# Substitutions in a minibinder against an IS110 family transposase

The target is an IS110 family transposase from Rickettsieae, or possibly one domain of it.

Target sequence: MSKPILGVDVSKLDLSIALLVDKKYYQTKIDNNQQGFKMFVRWLEKHDVTKVAACMEATGSYGKSFADFLYNNGHEVSVVNPSCINAFAKNVNSG

Starting binder: MSERERISRELGEIARRAVRIFSKSPKPSYREQAEALFEAAGDFTREVIAGFLIFARRLKLEAESPSYSEAERRELRSLGRRVEELLREL

Computed backbone of the complex, before any changes:
């Protein structure tokens, strides 16, 4: 059983969320505020998920509240720069 | 060729096609992400997988944009579904 992976596409007013769990793909959109974060918890429960490995881009400040929320609720959180994705792939090849 | 190497090659090809299609996008970050994913498709870290999860959603959302021809919209939807299928095979 692999750990569920969460991709988060951040904007000022909302968060577009994609979840990969046990060969299943789910997606939703929530408000970028505490009410939306509560809806996210219910959404994870609906899919029988308690803990995810989440990734979102480091650009701007709009993702910080959700990143903090995820971290404080026991999830793994990676905040990544698009350039780090490219450098990460190159570093693996240099190996 | 291993199953992961095949999936990597297909995802990379989709990302490369998306770079061309997204040149018309009013959202330059979409093309930029597709470029990054094309470069990263050889290694399925959690970060790369998460990137492709969002990419699949972006492909399908972009298919609703009036910036594209009907043929391009059809291709975008097809590519988005294919990314979802490939991710589920990992």

All structures and effects described here are a model's predictions, plausible but untested by experiment.

1. The first variant makes I49L and A50M in helix 3 of the starting binder, where I49 rests on target I5 and A50 on target C55. The computed result is much weaker binding, so the starting design remains the current lead. The model cannot place the variant reliably. Methionine may be too large for alanine's space, although the reshaped side chain at 49 could also be responsible.

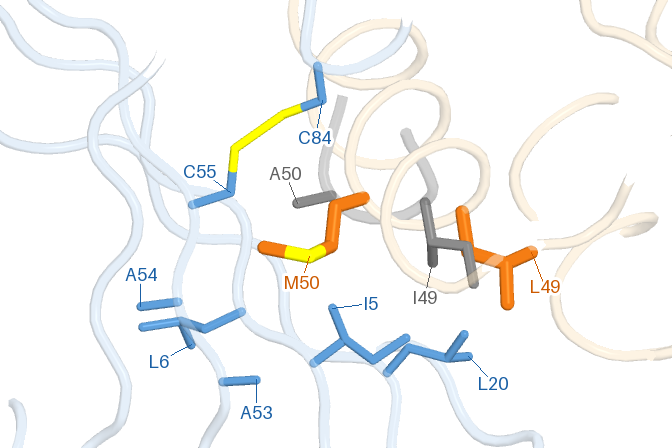
Binder I49L and A50M near target I5 and C55, with old side chains gray, new ones orange and target residues blue. These views use one predicted model apiece and draw its polar contacts as dashes; the description keeps to bonds found in a majority of the models.

2. I54R and K60Y replace binder I54, which covers target strand residues G7, V8 and D9, and binder K60, which grazes target Q27. Relative to the current lead, the pair greatly reduces predicted binding and is dropped. No dependable bound structure emerges. Burying a charge against the strand may be costly even near an aspartate, but that effect cannot be separated from the tyrosine's.

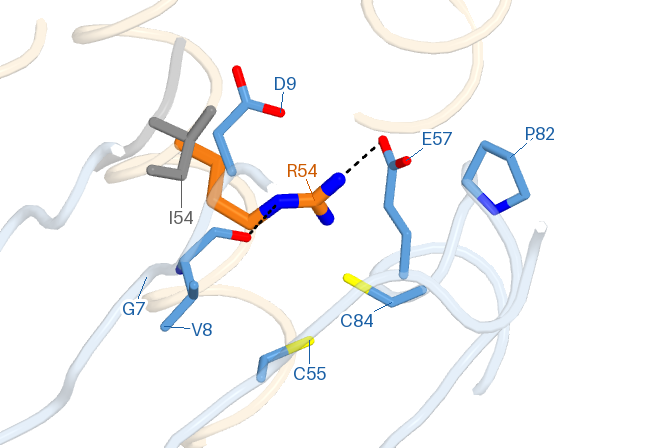
Binder I54R beside target G7, V8 and D9.

3. D43Y changes a binder loop residue with no lasting target contact, and E47Q a helix 3 residue lying against target C55. This variant is expected to bind about as strongly as the current lead and is not kept. Binder Q47 adds a hydrogen bond to target S78, binder Y43 and V48 meet target A89, and binder A40 meets target N86. These added contacts bring no evident benefit.

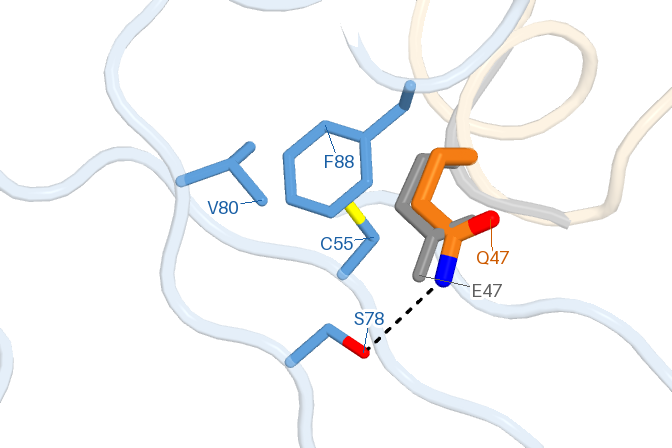
Binder E47Q with target C55, S78 and V80.

4. A40L and T45W enlarge binder A40, which brushes target I85 and A89 from helix 2, and binder T45, a loop residue without a regular target partner. Computed binding is weaker, and both are discarded. The variant's position on the target is uncertain, so crowding of the nearby target helix is only a possible cause.

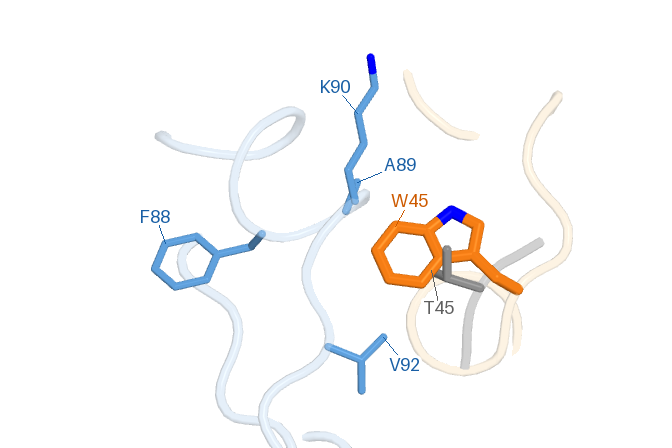
Binder T45W near target F88, A89 and K90.

5. A56M and R57Y alter neighbors in helix 3, where binder A56 just reaches target Y25 and binder R57 lies across target S16 and Q27. Their predicted effect is to reduce binding, leaving the current lead unchanged. Binder M56 settles against target Y25, while binder Y57 keeps the arginine's partners and hydrogen bonds to target S16. The contacts do not explain the loss.

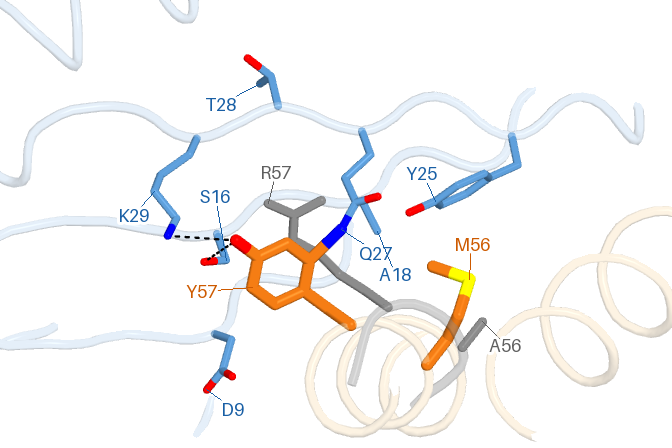
Binder A56M and R57Y with target S16, Y25 and Q27.

6. G51R gives a side chain to a helix 3 glycine that has no consistent contact with the target. This binder is predicted to bind more strongly and becomes the current lead. Binder R51 extends over target C55, V80, P82 and I85, forms a salt bridge with target E57, and hydrogen bonds to the target backbone at N81, P82 and C84. Binder Q33 also gains a hydrogen bond to target E57, and binder E32 reaches target S83. Filling unused space probably helps, and replacing glycine may also steady the helix.

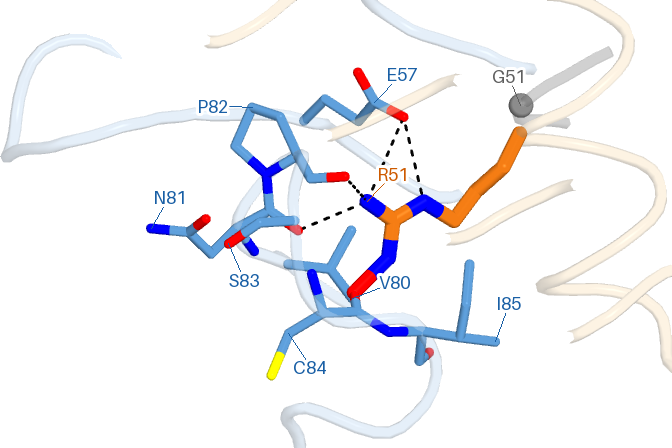
Binder G51R among target E57, V80, P82 and I85.

7. R46F replaces an arginine that touches target I5 and A53 and pairs with target E76, close to the positive target K3. It comes with E84L, in helix 4 against target Y25. Computed binding is essentially unaltered, and neither is retained. Binder F46 touches target I5, A53, A54 and E76, and binder L84 stays on target Y25. Relief of charge repulsion may offset the lost salt bridge.

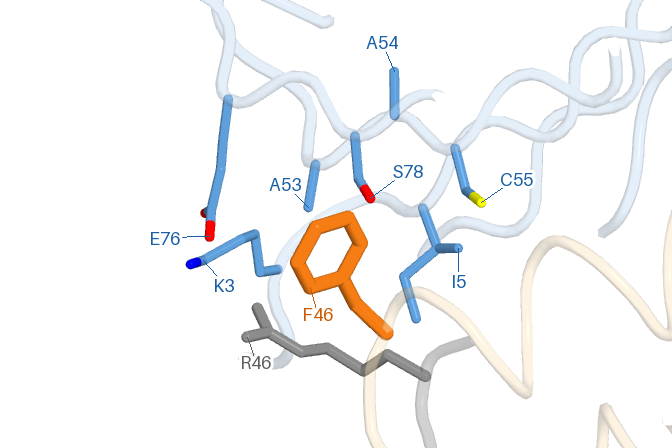
Binder R46F with target K3, I5, A53 and E76.

8. A40H and R58S replace binder A40, now resting on target I85, and binder R58, which forms salt bridges with target D9 and E57. The variant sharply reduces modelled binding and is set aside. Binder H40 finds no stable partner, binder S58 only skims target D9, and binder R51 loses its contact with target C55 and its salt bridge to target E57. Lost charge pairing is a likely cause, though the histidine may contribute.

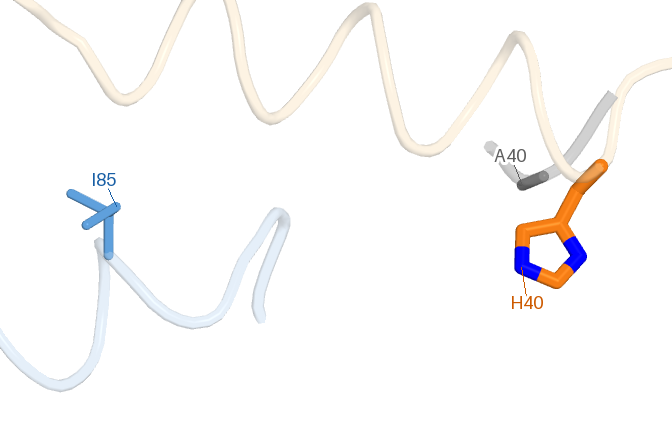
Binder A40H beside target I85.

9. I49F alone places an aromatic ring where the binder's isoleucine meets target I5. This variant is expected to bind far more weakly than the current lead, so isoleucine stays. The model finds no convincing complex. Together with the earlier variant containing I49L, this suggests a site that depends on side-chain shape as well as hydrophobicity.

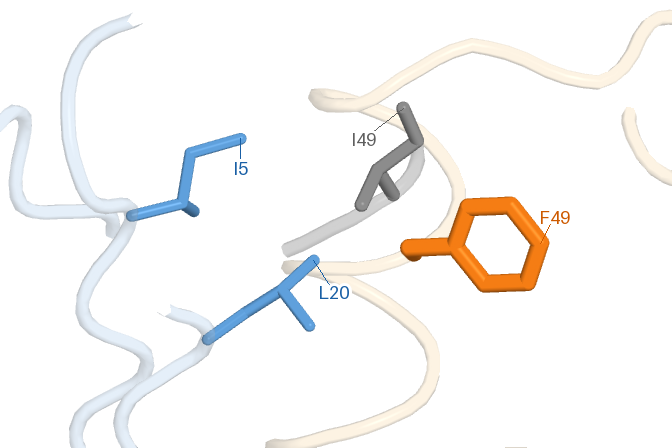
Binder I49F near target I5 and L20.

10. A50E and R51Y change the binder alanine on target C55 and the adjacent arginine, which reaches target E57 and the region around target P82. The calculation gives much weaker binding, and the pair is dropped. No new contacts can be assigned with confidence. As with A50M, a longer side chain may not fit at 50, and here a buried charge or the rigid tyrosine could add to the cost.

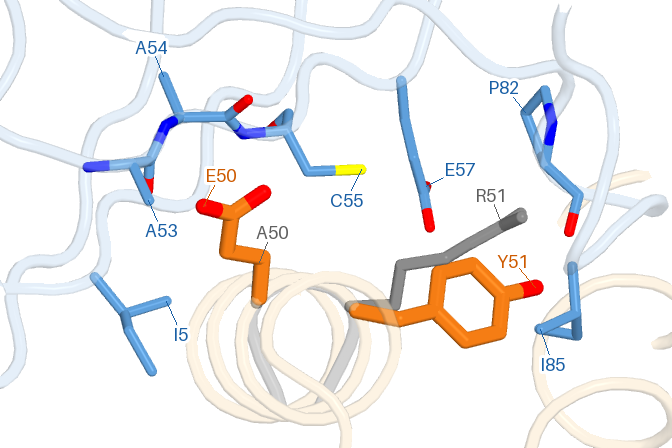
Binder A50E and R51Y, laid onto the current lead's pose, near target C55, E57 and P82.

11. L53F replaces a leucine nestled among target I5, A18, L20 and Y25, while R57K replaces an arginine touching target S16. Together they greatly lower predicted binding, and neither is carried forward. The binding geometry is unresolved. Phenylalanine may overfill the leucine's site, although a contribution from lysine cannot be excluded.

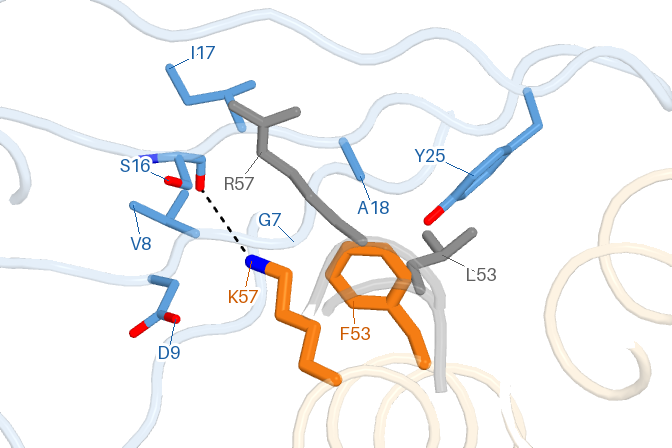
Binder L53F and R57K with target S16, A18 and Y25.

12. I54D and R88Y change binder I54, against target G7, V8, D9 and E57, and binder R88, which runs from helix 4 along target K23, K24 and Y25. This binder is predicted to bind much more weakly than the current lead and is discarded. It has no reliable placement. Aspartate would remove nonpolar surface and bring negative charge near target D9 and E57, but either substitution could be responsible.

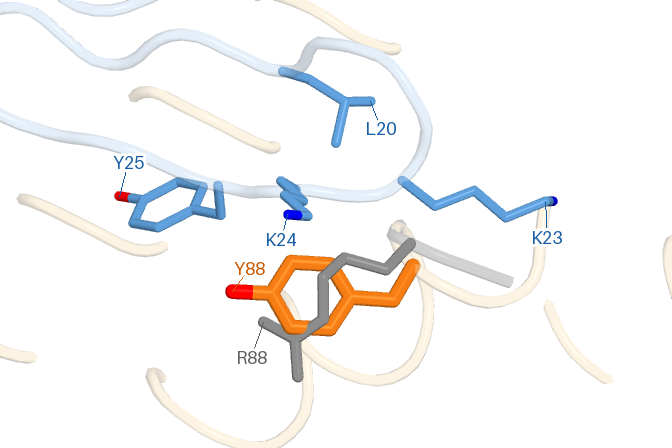
Binder R88Y, superimposed on the current lead's pose, beside target K23, K24 and Y25.

13. R88Y, at the same site along target K23 to Y25, is now paired with E89N, whose glutamate lightly touches target K23. Computed binding is far weaker, and the current lead stands. Binder Y88 keeps target K23 and K24 but loses target Y25, and binder N89 makes no sustained contact. Arginine's length and flexibility may suit this surface better than a ring does.

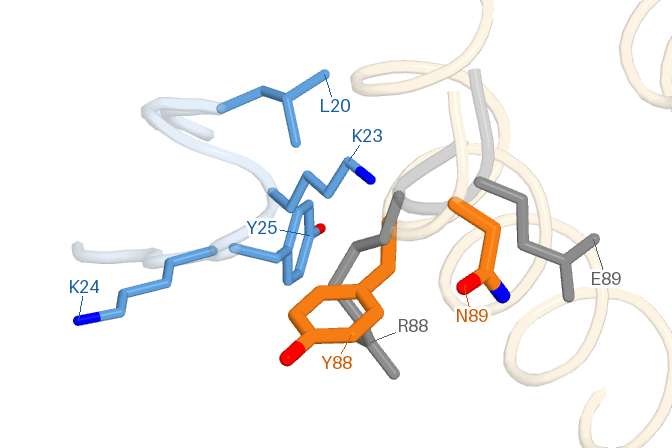
Binder R88Y and E89N near target K23, K24 and Y25.

14. Q33S shortens the helix 2 glutamine that hydrogen bonds to target E57. R51L replaces the arginine that pairs with the same glutamate and spans target C55, V80, P82 and I85. The variant improves predicted binding and becomes the current lead. Binder S33 preserves the hydrogen bond, while binder L51 touches target C55, V80 and I85 without the arginine's polar bonds. Since both arginine and leucine appear in improved variants, covering this nonpolar patch may be what matters at 51, although serine's share of the gain is unknown.

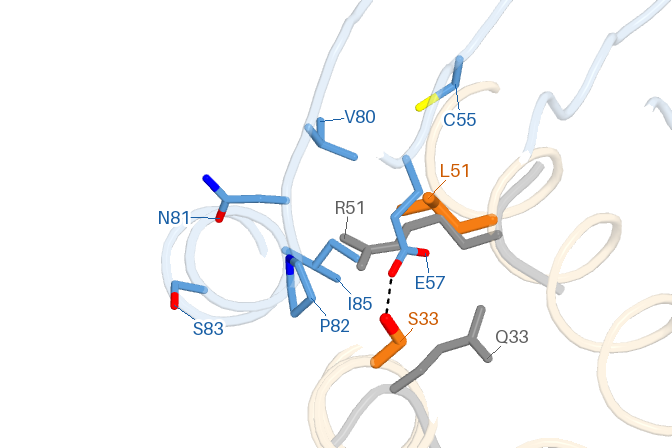
Binder Q33S and R51L with target C55, E57, V80 and I85.

15. R57M and E84K replace binder R57, now touching target S16 and hydrogen bonding to target Q27, and binder E84, on target Y25. This binder is expected to bind more strongly and takes over as the current lead. Binder M57 lies along target S16, I17, A18 and Q27, binder K84 remains on target Y25, and binder L53 gains target G7. A flexible, uncharged chain may fit this strand better than arginine, lysine or tyrosine, but the charge reversal at 84 could also contribute.

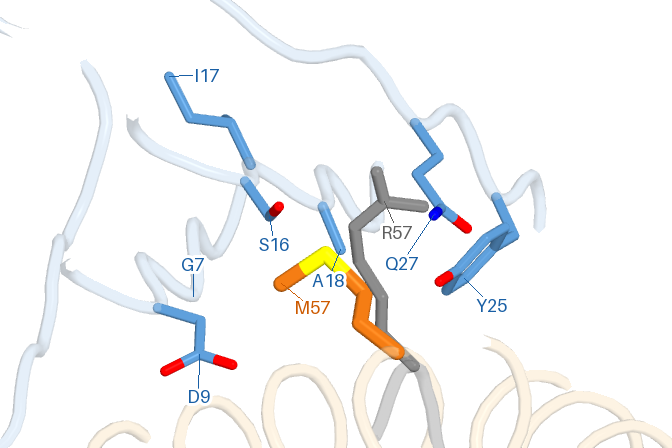
Binder R57M with target S16, I17, A18 and Q27.

16. R58M replaces the arginine paired with target D9 and E57. R88M replaces the one that touches target K23 and Y25 and hydrogen bonds to that lysine's backbone. The computed outcome is much weaker binding, so both arginines stay. Binder M58 scarcely reaches the acidic residues, and binder M88 keeps only target Y25. Lost polar interactions probably account for the decline, consistent with earlier variants at both positions, though neither substitution is tested alone.

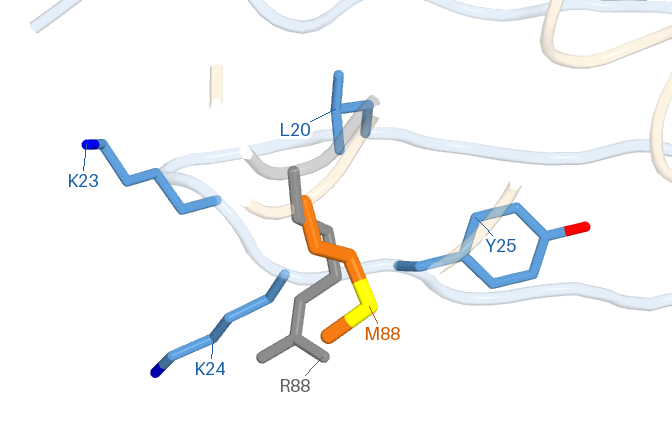
Binder R88M near target K23 and Y25.

17. K84I puts a branched nonpolar residue in place of the binder lysine on target Y25. It does essentially nothing to predicted binding, and lysine is retained. Binder I84 still meets target Y25. Elsewhere, binder K60 hydrogen bonds to target Q27, binder R46 touches target K3, and binder L53 loses target G7. Glutamate, leucine, lysine and isoleucine all maintain the tyrosine contact, suggesting a tolerant position.

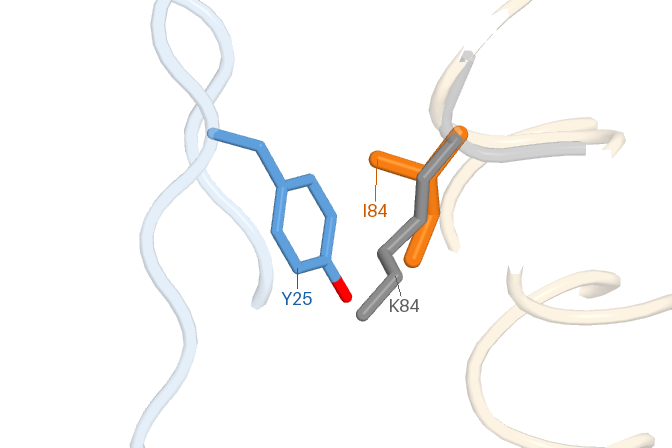
Binder K84I beside target Y25.

The best design overall is variant 15. It carries Q33S, G51L (by way of arginine), R57M and E84K, has a confidently modelled interface, and is predicted to bind far more strongly than the starting binder.

Final binder: MSERERISRELGEIARRAVRIFSKSPKPSYRESAEALFEAAGDFTREVIALFLIFAMRLKLEAESPSYSEAERRELRSLGRRVKELLREL

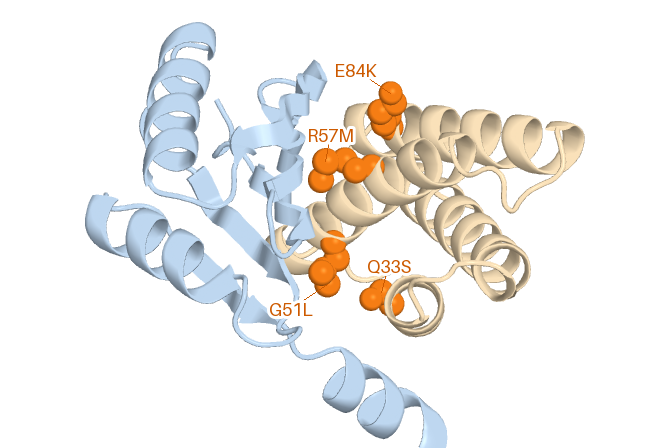
The final complex, with the target pale blue, the binder pale orange, and the side chains from Q33S, G51L, R57M and E84K as orange spheres.

For this target, the predictions favor a binder whose helix 3 lays a closely fitted nonpolar face across the target's strands. That face has isoleucine at 49 against target I5, a small alanine at 50 against target C55, and leucine at 51 over target C55 and V80. It continues with leucine at 53 among target I5, A18, L20 and Y25, isoleucine at 54 over target G7 to D9, and a flexible methionine at 57 along target S16 to A18.

Around this core, the predictions favor binder arginines at 58, for target D9 and E57, and at 88, for target K23 and Y25. Binder S33 supplies a hydrogen bond to target E57, while binder positions 46, 47 and 84 appear more permissive. The features to avoid, mostly inferred from paired substitutions, are aromatic rings in the core, longer side chains at 50, charge at 54, extra bulk around 40 and 45, and loss of the arginines at 58 and 88.